# An antibody Fv on the β-sheet of CyaY

The starting design was an antibody Fv modelled against the β-sheet of CyaY, an iron-sulfur cluster assembly protein from Azotobacter vinelandii.

Target sequence: MSLTEARFHELIDDLQQNVEDVFEDSDLDVDLENSAGVLSVRFENGSQLILSRQEPLRQLWLAARSGGFHFDYDEAGGRWICDASGDSLGELLARVTLEQIGEELEFPEL

Starting design: VH: QVTLVESGGGVVQPGRSLRLSCAFSGFSLSDSAVGVGWIRQAPGKGLEWVAHIYWDDDKYYNPSLKSRFTISRDNSKNTLYLQMNSLRAEDTAVYFCARVTWSNDFLFDYWGQGTTVTVSS VL: DIQMTQSPSFLSASVGDRVSITCKASQDIKRYVAWYQQKPGKAPKLLIYYASYLQSGVPDRFSGSGSGTDFTLTISSLQPEDFATYYCQQYYSYPWTFGQGTKLEIK

The two are predicted to dock like this:
């Protein structure tokens, strides 16, 4: 266990704020809800992204149209890395947003 | 209470078609981050994933069945369908309808009791 | 396609025993394994997902472990209602595939 509980929650809060900022700064009409530490991004076409925290494993989980993705924090790189593909959270968010709504968004290094 | 009830099974000859239905309640495909799908089990055998469909009509199929089977839904009736064409003896199985949701990593958390399809000449 | 091979195919044990069932994937699937219980004449029931997460409502005598290619379902103190067939499932990549099953009988 490389992260303390407090550090883990701080990192998740920061990434969720960054994701909210990207969508709020976009021209996209999305519904953002952050409740009980879960961020939901609902698009006009009804599709959704859900970013939740899994404290026991110190993971971020992303639910998208095509399935669930699980991320570990890479302290050295300062980014969340998908355990299956090695993609960063920012890369995968860009990909699933393009897949779900056809829009190209840029995410910060996450 | 989540429930799923399958129907439309029966005995059919090879080469014929059959449509299965699954009426579900306690959730709606109009709600985000849910899906429903079909899993089958041949007599005395294990489980085989057939197909599933998400609330936004995105569909996934077992490649071995995709050419003959079509999944669809009618949200106004809370009903999932499986159209099975060009049926073969190896399609003989119990067909289960099941729900997926994001909170269990999109795995099948609620299942119906199944409907039996028998393909024989 | 990813093949999931369970062992043993058949297991006989007494109430109160600790039992383990293993599942081996034909390639690295990280932690993308689920376990299901199926009683005769009934639909399967989800027990475990992401290798070790217990589904809501499942007794905590069930546990899952493993990563990569080797996974284990453990029942810490076997109860009479645990007589069933157990299946593992990978969901790392499509098509989703199941193990062939392990039939657990209570002595």
């Amino acid at each position: 266990m490389s992260l303390t509980e407090a550090r883990f929650h701080e990192l998740i809060d920061d990434l969720q704020q960054n994701v909210e900022d990207v969508f709020e700064d976009s021209d996209l009409d999305v519904d953002l809800e952050n409740s009980a530490g879960v961020l939901s991004v609902r698009f006009e076409n009804g599709s959704q992204l859900i970013l939740s925290r899994q404290e026991p494993l110190r993971q971020l989980w992303l639910a998208a149209r095509s399935g669930g993705f699980h991320f570990d924090y890479d302290e050295a790189g300062g980014r969340w890395i998908c355990d299956a593909s090695g993609d960063s959270l920012g890369e995968l968010l860009a990909r699933v947003t393009l897949e779900q709504i056809g829009e190209e968004l840029e995410f910060p290094e996450l | 209470q989540v429930t799923l009830v399958e129907s439309g099974g029966g005995v059919v000859q090879p080469g014929r078609s059959l449509r299965l239905s699954c009426a579900f309640s306690g959730f709606s495909l109009s709600d985000s981050a849910v899906g429903v799908g079909w899993i089958r089990q041949a007599p005395g055998k294990g489980l085989e994933w057939v197909a599933h469909i998400y609330w936004d009509d995105d569909k996934y199929y077992n490649p071995s069945l995709k050419s003959r089977f079509t999944i669809s839904r009618d949200n106004s009736k809370n009903t999932l369908y499986l159209q099975m064409n060009s049926l073969r003896a190896e399609d003989t199985a119990v067909y289960f309808c099941a729900r997926v949701t994001w909170s269990n990593d999109f795995l099948f958390d609620y299942w119906g009791q199944g409907t039996t399809v028998t393909v024989s000449s | 396609d990813i093949q999931m091979t369970q062992s043993p195919s058949f297991l006989s044990a007494s109430v109160g025993d600790r039992v383990s069932i293993t599942c081996k994937a034909s390639q690295d699937i990280k932690r993308y394994v689920a376990w299901y219980q199926q009683k005769p004449g009934k639909a399967p029931k989800l027990l475990i997902y992401y290798a070790s997460y217990l589904q809501s409502g499942v007794p905590d005598r069930f546990s899952g472990s493993g990563s990569g290619t080797d996974f284990t379902l453990t029942i810490s103190s076997l109860q009479p209602e645990d007589f069933a067939t157990y299946y593992c499932q990978q969901y790392y990549s499509y098509p989703w595939t199941f193990g062939q099953g392990t039939k657990l009988e209570i002595k």

All structures and outcomes here were computed, and none was measured in an assay. Binder residues are marked heavy or light and numbered sequentially along each chain, not by an antibody convention.

From CDR-H3, heavy Trp102 rested on target Ile50, heavy Phe106 covered target Ala63, Gly67 and Gly68, and heavy Asp105 hydrogen-bonded to target His70. Heavy Ser32 hydrogen-bonded to target Arg42 and Gln48, while CDR-H2 met target Ser47 and Arg65. Light Tyr32, Tyr49, Tyr50 and Tyr53 spread over a patch that included target Leu57, Trp61, His70 and Asp83. This design was the first lead, and each mutant was built on and compared with the current lead.

## Heavy F106V + light R31M + light Y94Q

The sequence containing these three mutations was predicted to bind more loosely and was dropped. Heavy Phe106 had lain across target Ala63, Gly67 and Gly68, a flat surface that a ring can cover better than a short, branched valine. Light Arg31 had leaned on target Leu57, and light Tyr94 had no persistent contact. The mutant could not be placed reliably, and no single mutation could be blamed.

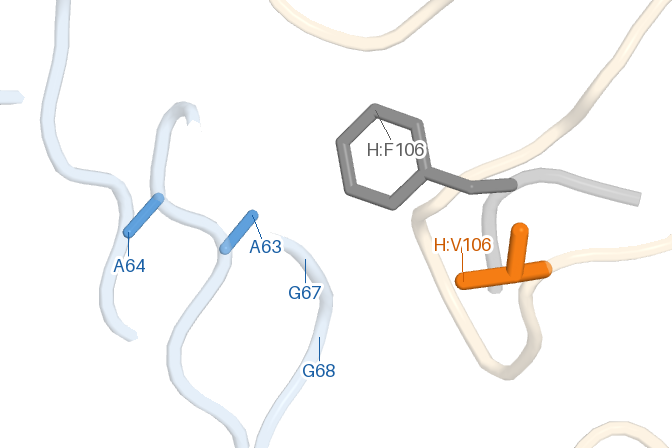
Heavy F106V beside target Ala63, Ala64, Gly67 and Gly68, with the old side chain gray, the new one orange and target residues blue. Dashes in these pictures mark polar contacts in a single prediction; the discussion ignores those that don't recur across predictions.

## Light Y94T

Introduced alone, light Y94T was probably a setback for predicted binding, and the current lead stood. The tyrosine, in CDR-L3, had no consistent target partner, and the mutant's placement was uncertain, so contacts did not explain the result.

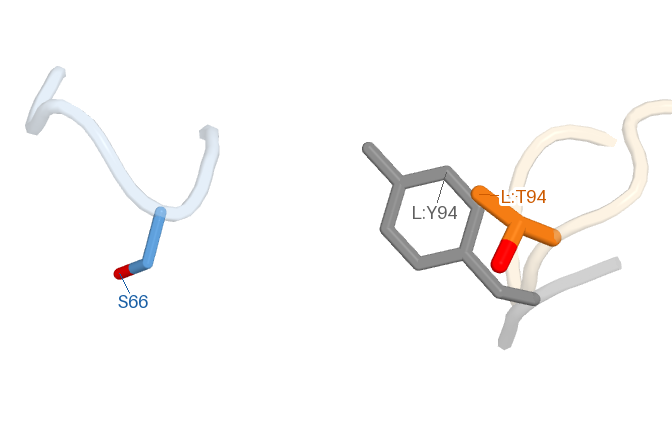
Light Y94T near target Ser66.

## Heavy D31T + heavy S64A + heavy S103M

With these mutations, computed affinity was maintained, and they were not adopted. The positions, in CDR-H1, the framework and CDR-H3 respectively, made no lasting contact before or after. Heavy Trp55 lost its contact with target Ser47 at no apparent cost.

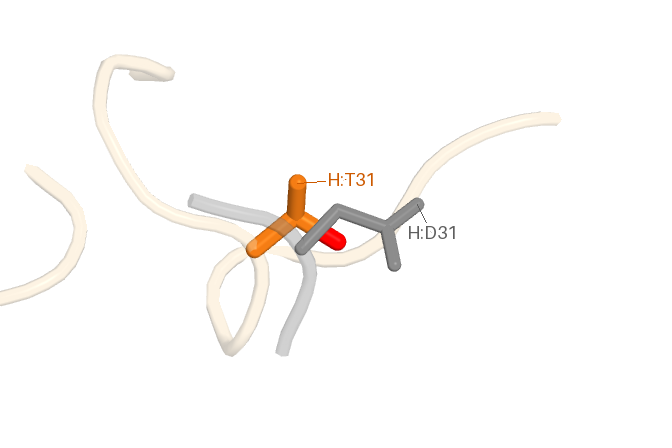
Heavy D31T, with no target residue close enough to draw.

## Heavy S64A + heavy V100I + heavy Y110V

This mutant was modelled as binding with essentially unchanged tightness and was set aside. Within CDR-H3, heavy Val100 grew by one carbon and heavy Tyr110 lost its ring. Neither these positions nor heavy position 64 engaged the target in either version, which may explain the tolerance.

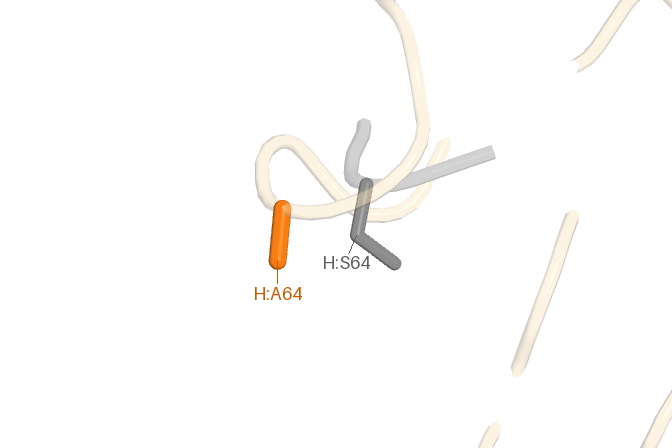
Heavy S64A, with no target residue within drawing range.

## Heavy D56E + heavy D57G

Together, these CDR-H2 mutations were an improvement for predicted binding, and the mutant became the current lead. Heavy Asp56 had formed a salt bridge with target Arg65, whereas the longer glutamate only grazed it. Heavy position 57 had no regular partner as aspartate or glycine. Contacts therefore did not account for the gain; a more flexible turn or one less negative charge might have contributed.

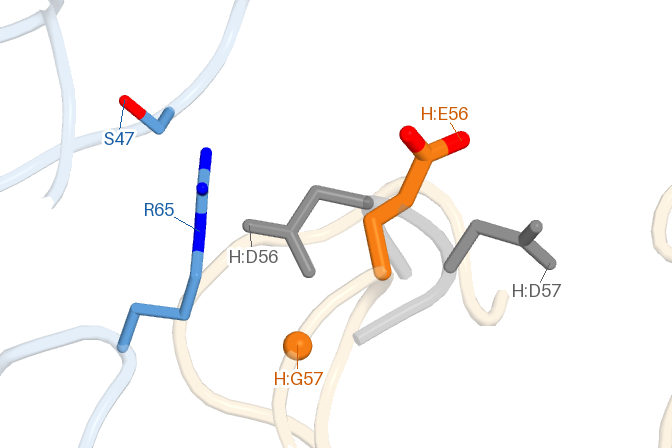
Heavy D56E + heavy D57G with target Ser47 and Arg65.

## Heavy W55S + heavy Y60S + heavy F106S + light Y32L

Predicted affinity worsened greatly with these four mutations, which were discarded. In the current lead, heavy Trp55 touched target Gly46, Ser47 and Arg65, heavy Tyr60 brushed target Ser66, and heavy Phe106 covered the alanine and glycine patch. Light Tyr32 lay against target Ala84 and hydrogen-bonded to target His70 and Asp83, bonds that a leucine side chain cannot make.

No dependable arrangement emerged for the mutant. Removing four rings presumably stripped away much of the complementary surface, although their separate contributions remained unknown.

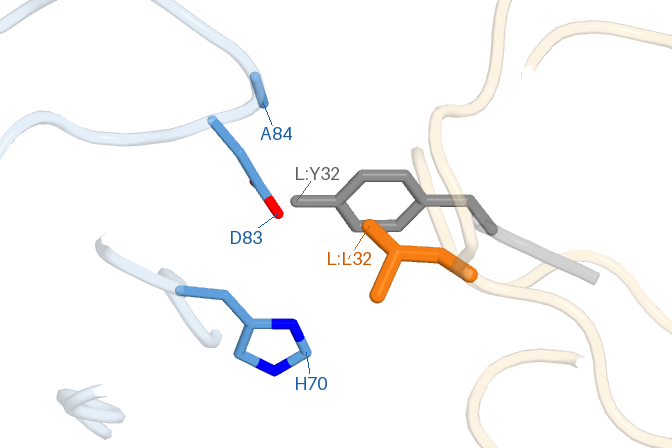
Light Y32L with target His70, Asp83 and Ala84.

## Heavy S32T + heavy G57Y + heavy W102S + light R31L + light Y50N

The sequence carrying these five mutations was predicted to bind far more loosely and was not kept. Light Tyr50 had contacted target Leu57, Gln59, Trp61 and His70, with hydrogen bonds to target Gln59 and Asp83. Heavy Trp102 had covered the nonpolar target Ile50 and Ala63. Small polar replacements would be expected to fill neither role.

Heavy Ser32, hydrogen-bonded to target Gln48, and light Arg31, against target Leu57, changed too, as did the noncontacting heavy Gly57. The mutant's position was unresolved, so the lost rings were only a plausible cause.

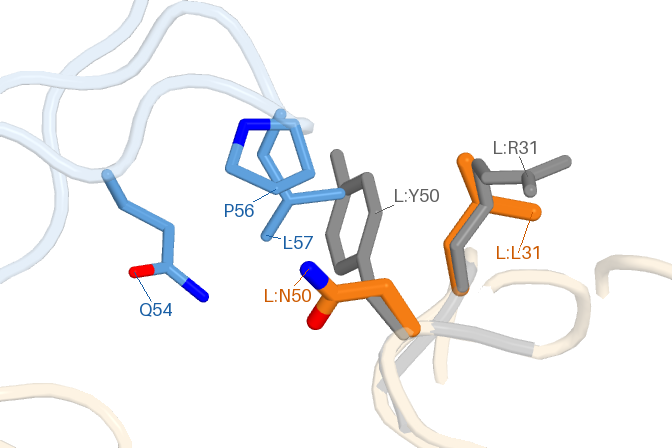
Light Y50N + light R31L near target Gln54, Pro56 and Leu57, with the old binder laid onto the new pose.

## Heavy D31T + heavy S64A + heavy V100I + heavy S103Q + light Y94T

This combination was an improvement for modelled binding, and all five mutations entered the current lead. Heavy Thr31 made a faint new contact with target Arg42, while the other four positions still had no consistent partner. Heavy Ser32 and Trp55 both lost contact with target Ser47.

These shifts did not explain the gain. Light Y94T had probably been unfavorable alone, and three of the others had appeared in neutral mutants, suggesting that the surrounding sequence mattered.

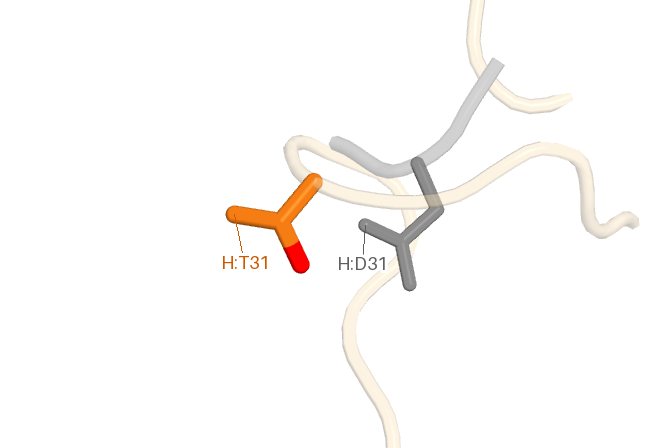
Heavy D31T, with no target residue near enough to be shown.

## Heavy A33V + heavy Q103S

Computed affinity held steady with this pair, leaving the current lead in place. Heavy Ala33, in CDR-H1, had skimmed target Gln48 and Ile50, and the larger valine reached target Ala63. Heavy position 103 remained unengaged.

Heavy Ser32 regained target Ser47 and a hydrogen bond to the backbone of target Gln48, and heavy Trp55 met target Gly46. However, heavy Asp58 lost a salt bridge to target Arg65, so gains and losses may have cancelled.

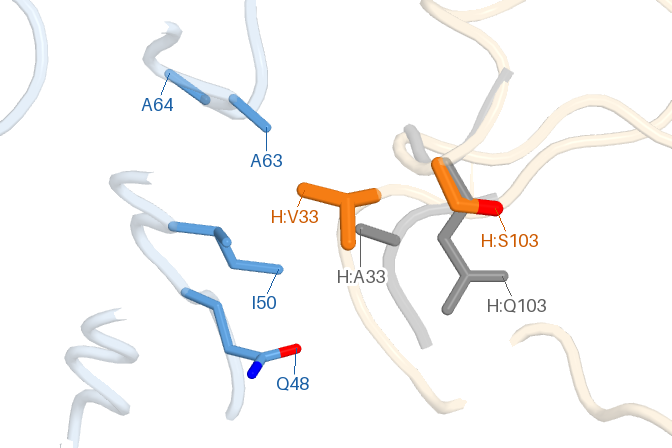
Heavy A33V + heavy Q103S with target Gln48, Ile50, Ala63 and Ala64.

## Heavy A33V + light Y53F

The sequence containing these two mutations was predicted to bind more tightly and became the current lead. Light Phe53, in CDR-L2, kept the tyrosine's contacts with target Gln54, Leu57 and Trp61, so the ring appeared sufficient for this largely nonpolar patch. Heavy Val33, like alanine, only skimmed target Gln48 and Ile50.

The gains at heavy Ser32 and Trp55 seen in the preceding mutant recurred, this time without loss of the salt bridge. Valine may have helped seat the neighboring loops, but neither mutation was tested alone.

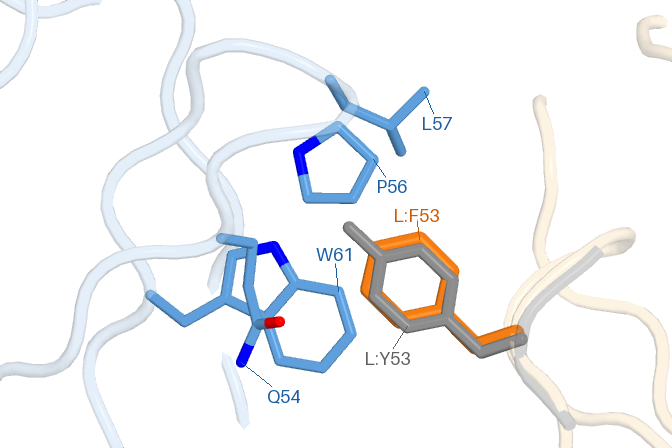
Light Y53F with target Gln54, Pro56, Leu57 and Trp61.

## Heavy W55F + heavy G57D + light F53Y

These mutations were a neutral change for predicted binding and were not retained. Heavy Trp55 had rested against target Gly46, whereas the smaller phenylalanine lightly touched target Asn45, Gly46 and Ser47. Light Tyr53 kept the ring's contacts and added target Pro56, and heavy Asp57, like glycine, had no partner. Heavy Thr31 gained a hydrogen bond to target Gln48, and heavy Ser32 reached target Arg65.

Two adopted mutations were thus reversed without evident penalty, suggesting that neither was indispensable in this setting.

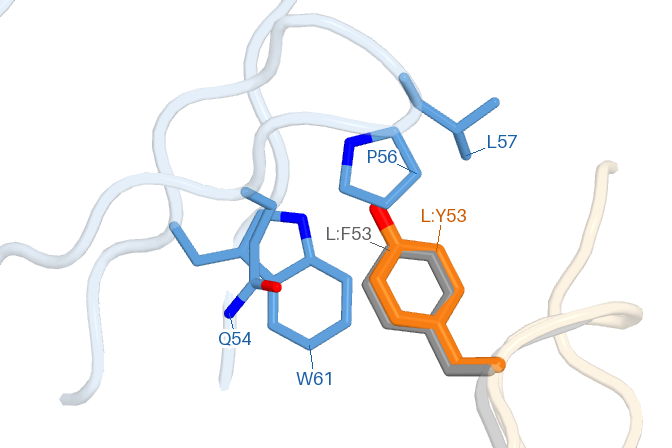
Light F53Y with target Gln54, Pro56, Leu57 and Trp61.

## Heavy Y54F + heavy W55Y

Modelled affinity was maintained after these CDR-H2 exchanges, and the current lead was unchanged. Heavy position 54 lost its marginal contact with target Arg65, and heavy Tyr55 touched target Gly46 more lightly than tryptophan had.

In CDR-H1, heavy Ser32 let go of target Ser47 and the Gln48 backbone, while heavy Thr31 and Val33 formed backbone hydrogen bonds to target Arg42 and Gln48, respectively. These new bonds may have compensated.

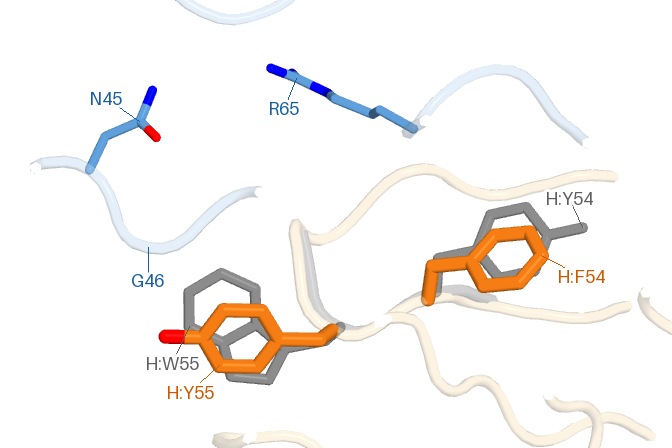
Heavy Y54F + heavy W55Y with target Asn45, Gly46 and Arg65.

## Heavy W55Y

With heavy W55Y alone, the Fv was expected to bind about as tightly, and the mutation was not adopted. Tyrosine lay against target Ser47, whereas tryptophan had met target Gly46. This stretch of small residues appeared to accept either ring, consistent with the earlier tolerance of phenylalanine.

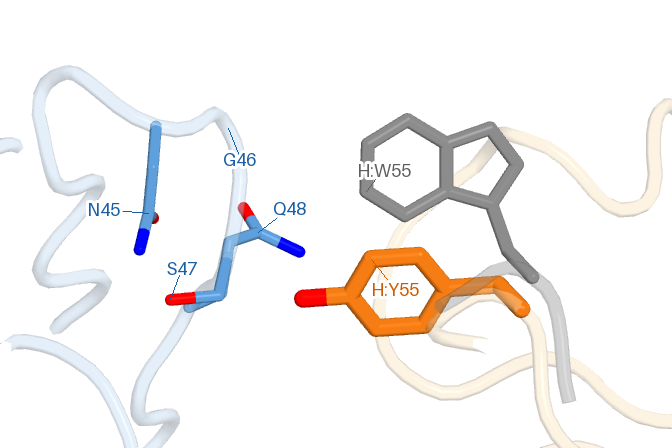
Heavy W55Y with target Asn45, Gly46, Ser47 and Gln48.

## Heavy Y54F

On its own, heavy Y54F was neutral for computed binding and was left out. Phenylalanine contacted target Arg65 more fully than tyrosine had, and CDR-H1 again traded heavy Ser32 contacts for others at heavy Thr31 and Val33. Heavy Trp55 gained target Asn45, while light Phe53 lost target Gln54. The hydroxyl of heavy Tyr54 seemed dispensable.

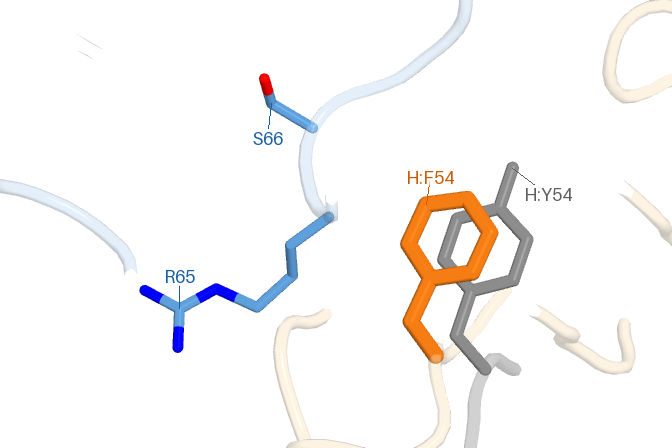
Heavy Y54F with target Arg65 and Ser66.

## The resulting design and the target's preferences

The best design overall was the lead established by heavy A33V + light Y53F.

Final design: VH: QVTLVESGGGVVQPGRSLRLSCAFSGFSLSTSVVGVGWIRQAPGKGLEWVAHIYWEGDKYYNPALKSRFTISRDNSKNTLYLQMNSLRAEDTAVYFCARITWQNDFLFDYWGQGTTVTVSS VL: DIQMTQSPSFLSASVGDRVSITCKASQDIKRYVAWYQQKPGKAPKLLIYYASFLQSGVPDRFSGSGSGTDFTLTISSLQPEDFATYYCQQYYSTPWTFGQGTKLEIK

It carried heavy D31T + A33V + D56E + D57G + S64A + V100I + S103Q and light Y53F + Y94T. It was predicted to bind far better than the starting design, with moderate confidence in the modelled interface.

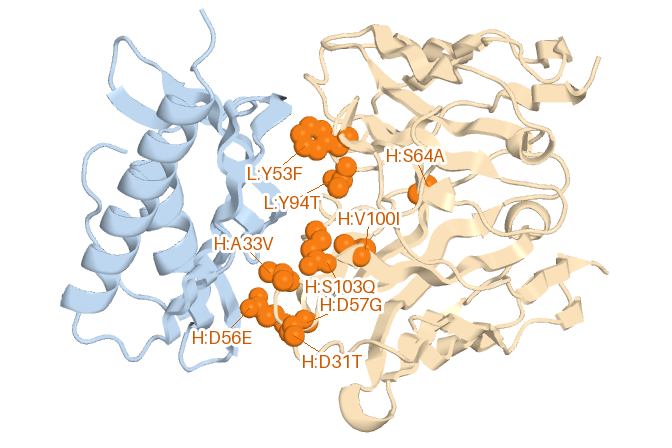
The whole final complex, with the target pale blue, the binder pale orange and side chains that differ from the start as orange spheres.

The predictions favored keeping an aromatic core: heavy Trp102 over target Ile50 and Ala63, heavy Phe106 over the adjoining glycines, and light Tyr32 and Tyr50 combining rings with hydrogen bonds around target Gln59, His70 and Asp83. Light Tyr49 and either phenylalanine or tyrosine at light position 53 flanked target Trp61, with light Arg31 against target Leu57. The best model also paired heavy Asp105 with target His70, the small polar heavy Ser32 with the backbone of target Gln48, and the acidic heavy Glu56 and Asp58 with target Arg65 through salt bridges.

Predicted gains came from combinations of mostly modest changes around this core, and heavy positions 54 and 55 tolerated one ring in place of another. The change to avoid was replacing core aromatics with smaller side chains: every mutant that did so, always alongside other mutations, was predicted to bind more weakly.